# Designing a minibinder against a PTS transporter EIIB subunit

An arginine projects from a strand of the target, the PTS transporter subunit EIIB from Paenibacillus. Beside it lie a second arginine and a loop carrying cysteine, valine and threonine. An 88-residue helical minibinder faces this site. All structures and binding outcomes here come from computational prediction, and none has been measured in the laboratory.

Target sequence: MNYDQLAKEILSRVGGIENVTSVVHCVTRLRFQLKDEGLAKTEELKNLSGVITVMQSGGQYQVVVGNEVPDVHKAITKIRKWSSDDEETLIPMTKKHPKETSSIVLLI

Starting binder: GSSSEYFEDLLEDLREAVEPIAKKVSKTDDKELKKAAKRVQKALKKIKKRKDLKEFRKAGEKFVKAAKKEGLNTPELKEFEILLEFIR

This is the structural model for those sequences.
């Protein structure tokens, strides 16, 4: 199975990376939070090789992959990493911020 | 090891797989399949601990077998069959 290819095809059909707020997986399903579910091409997704079906429930856009879902999720995360950077204030391991230290740094 | 989180993920996926299957079966005239689906739903509600999964799996496997015999080949049934394999 080419997980990288499937991840690209799923992402393009959920409206692209910019439409994805978050994606997690459970045992068989990718669970997307999409900015606009109307951009998703549900019937195209259902026809992809490697996608069992698509469901929308509880405000989630769910793509059912089956037992390979961890590998597909990993491939999606790899693609998303290149397009989305959040500034991580917690990475202050390189901390140059003065001394609010006063507090937190004494632990970890 | 977060076996507790995995157990809850499995339960959530099972519930979400069973619901559309039971809905589709409820619209058929197949009384034995309807009865098997209700057994699965009842067994699902009884799951409180890992040991309850064995009993659920038995009901689930019987339902899958009956559904396939009656020609029900929906994607939701395919997912459900996969989920049952995670119980073993």
């Amino acid at each position: 199975m080419n997980y990288d290819q499937l991840a690209k095809e799923i992402l393009s059909r959920v409206g692209g990376i910019e439409n994805v707020t978050s994606v997690v997986h459970c045992v068989t399903r990718l669970r997307f939070q999409l900015k606009d579910e109307g951009l998703a091409k549900t019937e195209e997704l259902k026809n992809l090789s490697g996608v069992i079906t698509v469901m929308q429930s509880g405000g989630q856009y769910q793509v059912v992959v089956g037992n390979e879902v961890p590998d597909v999720h990993k491939a999606i995360t790899k693609i998303r990493k290149w397009s989305s950077d959040d500034e991580e204030t917690l990475i202050p391991m390189t901390k140059k911020h003065p001394k609010e230290t006063s507090s937190i740094v004494l632990l970890i | 090891g977060s076996s507790s989180e995995y157990f809850e993920d499995l339960l959530e996926d099972l519930r979400e797989a069973v619901e559309p299957i039971a809905k589709k079966v409820s619209k058929t005239d197949d009384k034995e399949l309807k009865k098997a689906a209700k057994r699965v739903q009842k067994a699902l509600k009884k799951i409180k601990k890992r040991k309850d999964l064995k009993e659920f799996r038995k009901a689930g496997e019987k339902f899958v077998k009956a559904a396939k015999k009656e020609g029900l080949n929906t994607p939701e049934l395919k997912e459900f069959e996969i989920l049952l394999e995670f119980i073993r």

Binder helix 1 meets the target's Arg29, Arg31 and the loop from Cys26 to Thr28. Helix 4 reaches the same loop, Arg29 and a surface that includes Ile52, Thr53, Met55, Val64 and Asn67. Each candidate carries mutations in the parent sequence, meaning the best binder so far.

## 1. L10V+E16R

In binder helix 1, Leu10 rests against target Val27, while Glu16 forms salt bridges with target Arg29 and Arg31 and a backbone hydrogen bond with Arg29. Does L10V+E16R help or hurt?

It hurts predicted binding badly, and no reliable complex emerges. Arginine probably replaces attraction to the target's arginines with repulsion, although the shorter valine may contribute too.

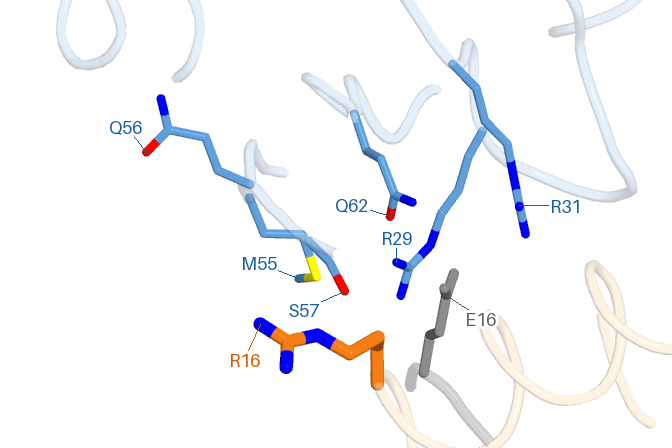
E16R is shown near target Arg29, Arg31 and Gln62, with the old side chain gray, the new one orange and target residues blue. In every panel, a dashed line is a polar contact in that particular model; the text goes by what most predictions agree on, which may be fewer bonds.

## 2. D13N+A17Y

Binder Asp13, in helix 1, hydrogen-bonds to the target backbone at Val27 and Thr28 and to the Thr28 side chain, and pairs with Arg31. Binder Ala17 only grazes target Arg29. How would D13N+A17Y change engagement with the target?

It greatly weakens modelled engagement, leaving the binder's placement uncertain. Asparagine lacks the charge for a salt bridge and tyrosine may crowd Arg29, so either could be responsible.

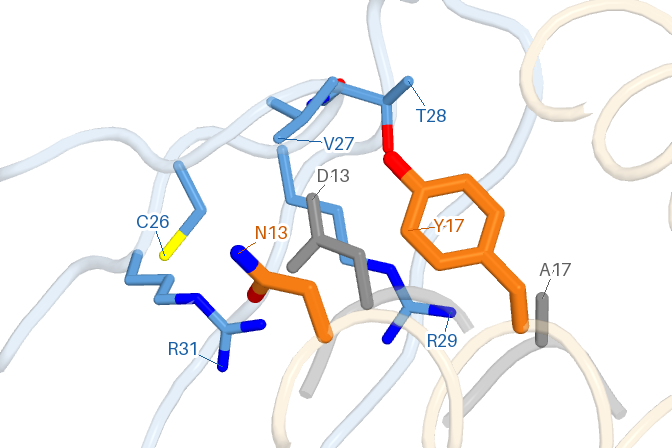
D13N+A17Y is overlaid on the parent's pose beside target Val27, Thr28, Arg29 and Arg31.

## 3. P75F+E79V

In binder helix 4, Pro75 lies against target Ile52 and Thr53. Binder Glu79 touches target Thr28 and Val64, hydrogen-bonds to Thr28 and pairs with Arg29. How is binding affected by P75F+E79V?

Very negatively in the prediction, which finds no convincing bound arrangement. Valine cannot make glutamate's polar contacts, and phenylalanine may be too bulky for proline's place.

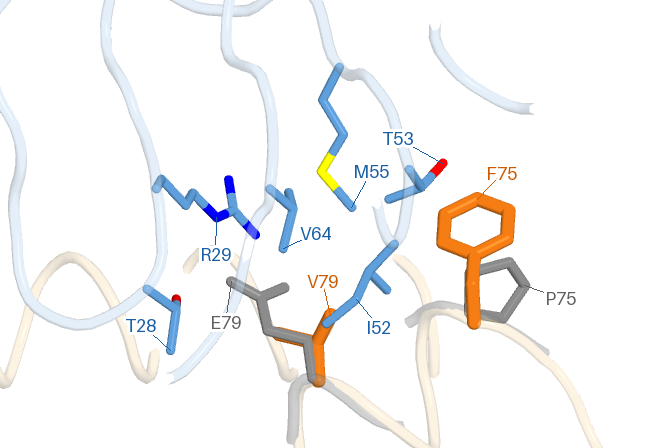
P75F+E79V is overlaid on the parent's pose near target Thr28, Arg29, Ile52 and Thr53.

## 4. L10M+E16Y

Binder Leu10 touches target Val27, and binder Glu16 pairs with target Arg29 and Arg31. Is it true that L10M+E16Y would leave binding unaffected?

No, predicted binding drops. Met10 still touches Val27, and Tyr16 keeps the backbone hydrogen bond while lying against target Arg29, Ser57 and Gln62. This packing probably fails to repay the lost salt bridges, though methionine may share the blame.

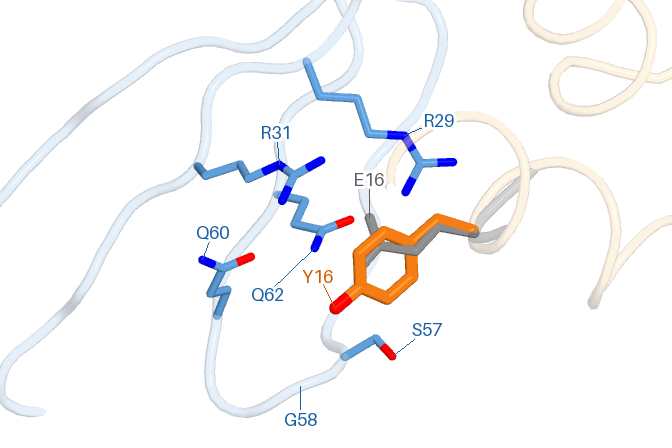
E16Y is shown near target Arg29, Arg31, Ser57 and Gln62, with the parent overlaid on the new pose.

## 5. E16A+E79D

Binder Glu16 and Glu79 both pair with target Arg29; the former also reaches Arg31, the latter Thr28 and Val64. Is E16A+E79D an improvement over the parent sequence?

No, it is a large predicted step backward, without a dependable pose. Removing one acid and shortening the other plausibly loosens the hold on Arg29 from both helices.

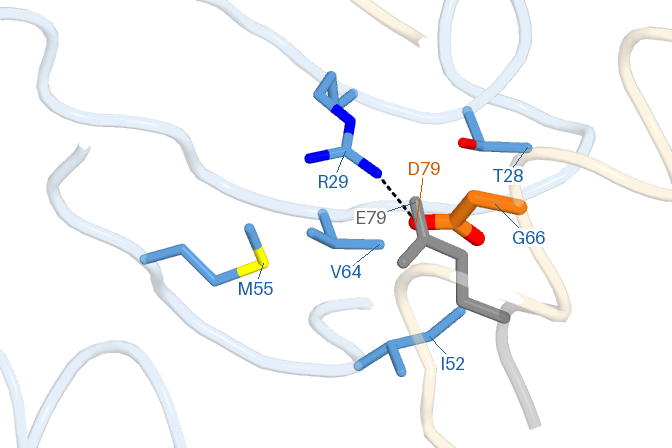
E79D is shown beside target Thr28, Arg29 and Val64.

## 6. E79D

Binder Glu79 contacts target Thr28, Arg29 and Val64. Does E79D alone help or hurt?

It hurts predicted binding. Asp79 keeps the hydrogen bond, salt bridge and Val64 contact but no longer packs against Thr28, while binder Glu16 gains a hydrogen bond to target Gln62. Glutamate's length seems to matter even when charge is preserved. The milder loss here suggests that E16A added to the damage in candidate 5.

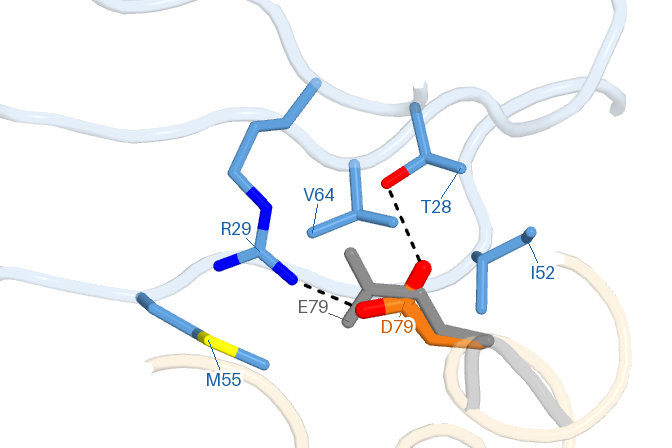
E79D is shown near target Thr28, Arg29 and Val64, with the parent overlaid on the new pose.

## 7. P20D

Binder Pro20, in helix 1, just brushes target Met55. How would P20D change engagement?

It weakens computed engagement, even though Asp20 forms a salt bridge with target Arg29 and settles against Met55. The contacts do not explain the loss. Proline may support a useful local helix shape.

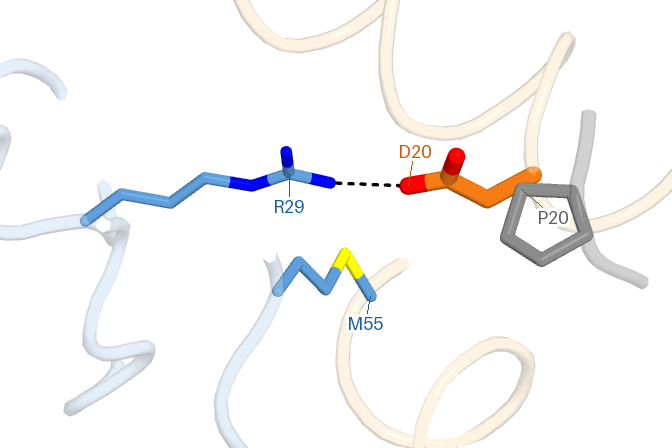
P20D is shown beside target Arg29 and Met55.

## 8. E16R+E79Q

Binder Glu16 and Glu79 both offer negative charge to target Arg29, and Glu16 also to Arg31. How is binding affected by E16R+E79Q?

Negatively, by a wide predicted margin, and the binder has no clear position. A positive side chain and a neutral amide probably suit the arginines poorly. This echoes candidate 1, though neither isolates E16R.

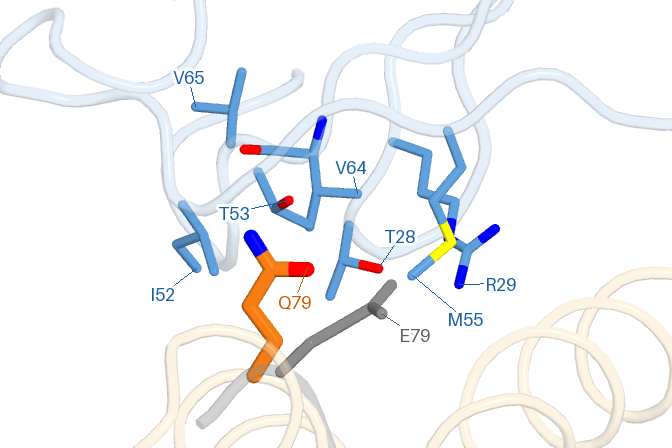
E79Q is overlaid on the parent's pose near target Thr28, Arg29 and Val64.

## 9. F86K

Binder Phe86, late in helix 4, leans on target Val27 and Asn67. Is it true that F86K would leave binding unaffected?

No, predicted binding rises. Lys86 keeps the Val27 contact and hydrogen-bonds to Asn67. Lysine likely suits this mixed surface because its hydrocarbon stem can cover valine while its amino tip meets the polar asparagine. F86K joins the parent sequence.

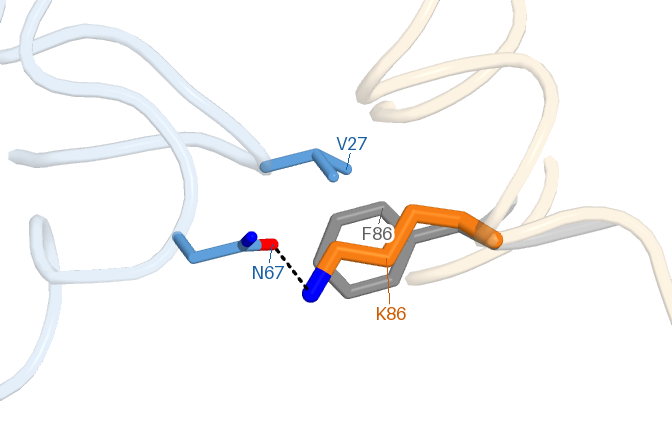
F86K is shown beside target Val27 and Asn67.

## 10. L10I+D13R

Binder Leu10 touches target Val27, while binder Asp13 bonds to the target's Val27–Thr28 loop and Arg31. Is L10I+D13R an improvement over the parent sequence?

No, it is a major computed setback, with no trustworthy complex. Arginine cannot accept hydrogen bonds as aspartate does and probably repels Arg31. Isoleucine's share cannot be separated out.

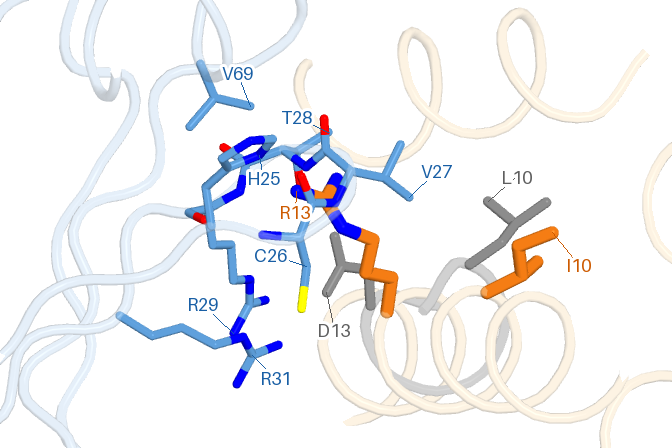
L10I+D13R is overlaid on the parent's pose near target Val27, Thr28 and Arg31.

## 11. P75E+L83E

In binder helix 4, Pro75 meets target Ile52 and Thr53, and Leu83 covers target Val27 and Thr28. Does P75E+L83E help or hurt?

It hurts predicted binding severely, and no settled pose is found. Both mutations put charge at packing contacts, where shedding water is probably costly.

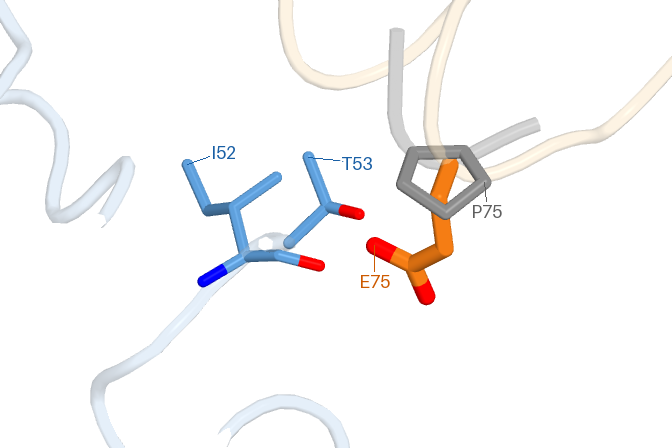
P75E is overlaid on the parent's pose beside target Ile52 and Thr53.

## 12. E81N

Binder Glu81, in helix 4, has no consistent target contact. How would E81N change engagement?

It leaves modelled engagement about the same. Asn81 also stays clear of the target, which likely explains why. The mutation is not kept.

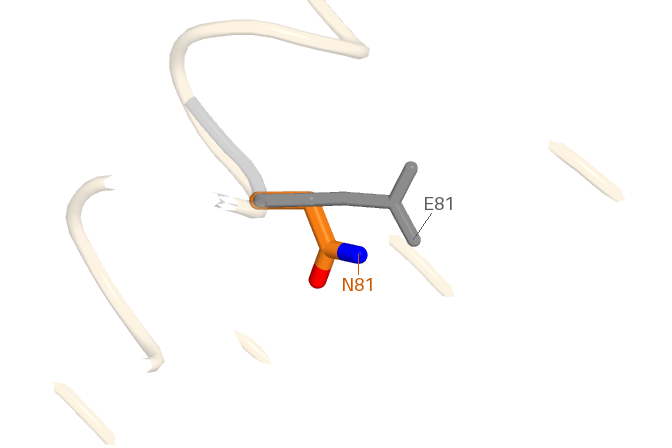
E81N is shown with the parent overlaid on the new pose and no target residue close enough to draw.

## 13. E8L

Binder Glu8, in helix 1, makes no lasting contact with the target. How is binding affected by E8L?

It isn't, really, according to the prediction. Leu8 finds no partner either, so its hydrophobic surface apparently goes unused. The parent sequence stays.

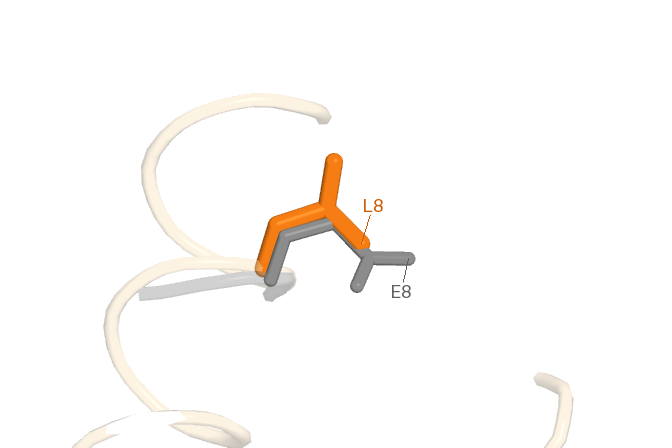
E8L is shown with no target residue close enough to draw.

## 14. Y6F+E76L

Binder Tyr6, in helix 1, touches target Val27, and binder Glu76, in helix 4, rests on target Met55. Is it true that Y6F+E76L would leave binding unaffected?

No, binding is predicted to rise. Phe6 and Leu76 keep those partners, and binder Ile82 gains contact with target Thr28. Less polar side chains plausibly match valine and methionine better, though neither mutation can be credited alone. Both join the parent sequence.

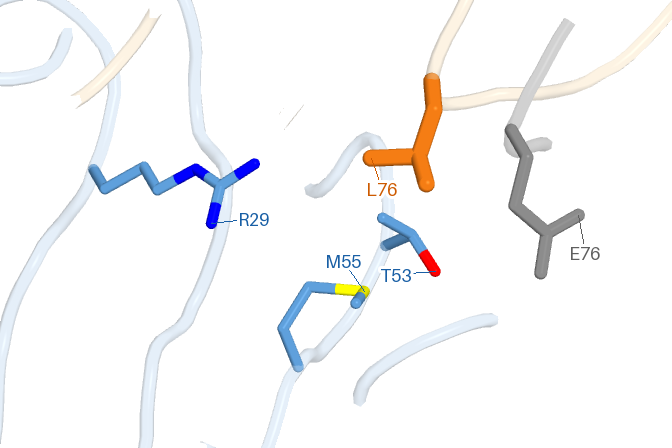
E76L is shown near target Arg29, Thr53 and Met55.

## 15. E19L

Binder Glu19, in helix 1, has no regular partner on the target. Is E19L an improvement over the parent sequence?

No, its predicted binding is on par. Leu19 remains unengaged, and binder Lys78 picks up a contact with target Ile52 without evident benefit. The mutation is dropped.

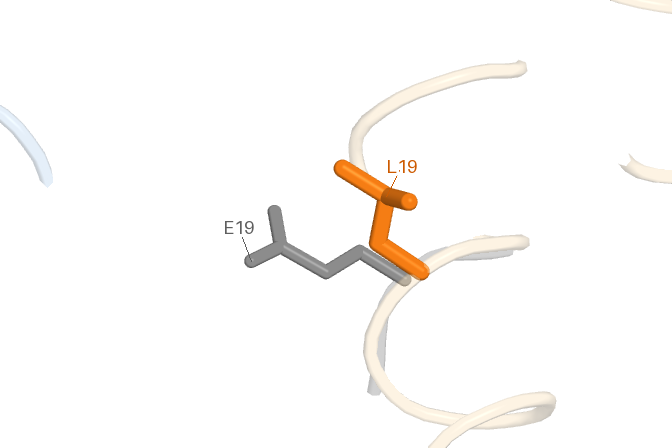
E19L is shown with no target residue in drawing range.

## 16. L76I

Binder Leu76 sits against target Met55. Does L76I help or hurt?

Neither, in the prediction. Ile76 touches target Thr53 as well as Met55, and the position appears to accept either aliphatic shape. The parent sequence keeps leucine.

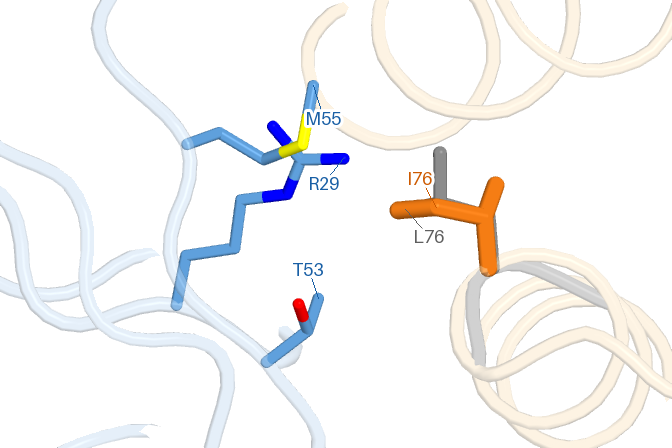
L76I is shown near target Arg29, Thr53 and Met55.

## 17. E19L+K45L

The binder's Glu19 in helix 1 and Lys45 in helix 2 both lack stable target contacts. How would E19L+K45L change engagement?

It leaves computed engagement essentially unchanged, presumably because neither leucine settles against the target. Neither is carried forward.

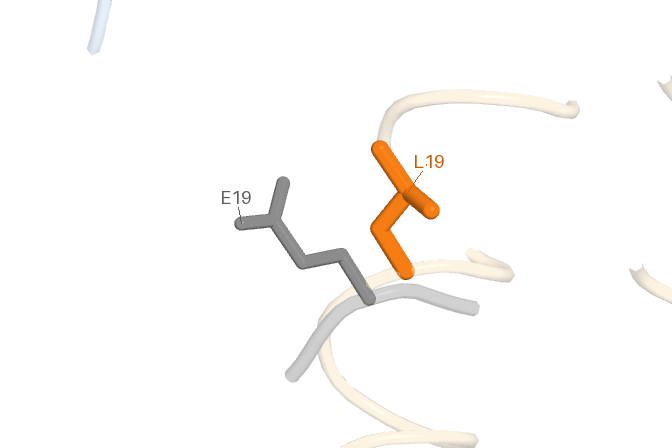
E19L is shown without any target residue near enough to draw.

## The resulting design and what the target favors

The best design is candidate 14, which carries Y6F+E76L+F86K relative to the start. Its predicted binding is far better than the starting binder's, and its interface is modelled with confidence.

Final binder: GSSSEFFEDLLEDLREAVEPIAKKVSKTDDKELKKAAKRVQKALKKIKKRKDLKEFRKAGEKFVKAAKKEGLNTPLLKEFEILLEKIR

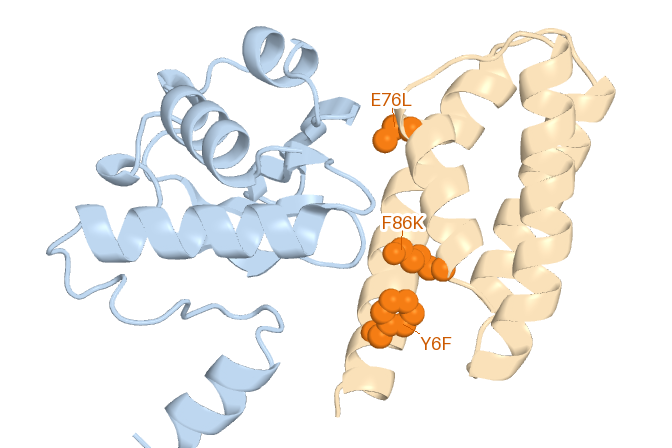
The final complex is shown with the target pale blue, the binder pale orange and side chains that differ from the start as orange spheres.

The predictions favor an acidic center on the binder. Asp13 holds the target's Val27–Thr28 backbone and, with Glu12, pairs with Arg31. Binder Glu16 spans target Arg29 and Arg31, while binder position 79 reaches Thr28 and Arg29 and does better as glutamate than as aspartate.

Around that center, they favor nonpolar packing: binder Phe6, Leu10, Ile82 and Leu83 against the target's Val27–Thr28 loop, Pro75 against target Ile52 and Thr53, and leucine or isoleucine at binder position 76 against target Met55. At binder position 86, lysine suits the boundary between target Val27 and Asn67.

They disfavor candidates that neutralize or reverse the acids at binder positions 13, 16 and 79, or put charge at 75 and 83, although that evidence comes from paired mutations. They also disfavor aspartate in place of binder Pro20, despite its added salt bridge. The mutations tried away from the interface, at binder positions 8, 19, 45 and 81, make little predicted difference.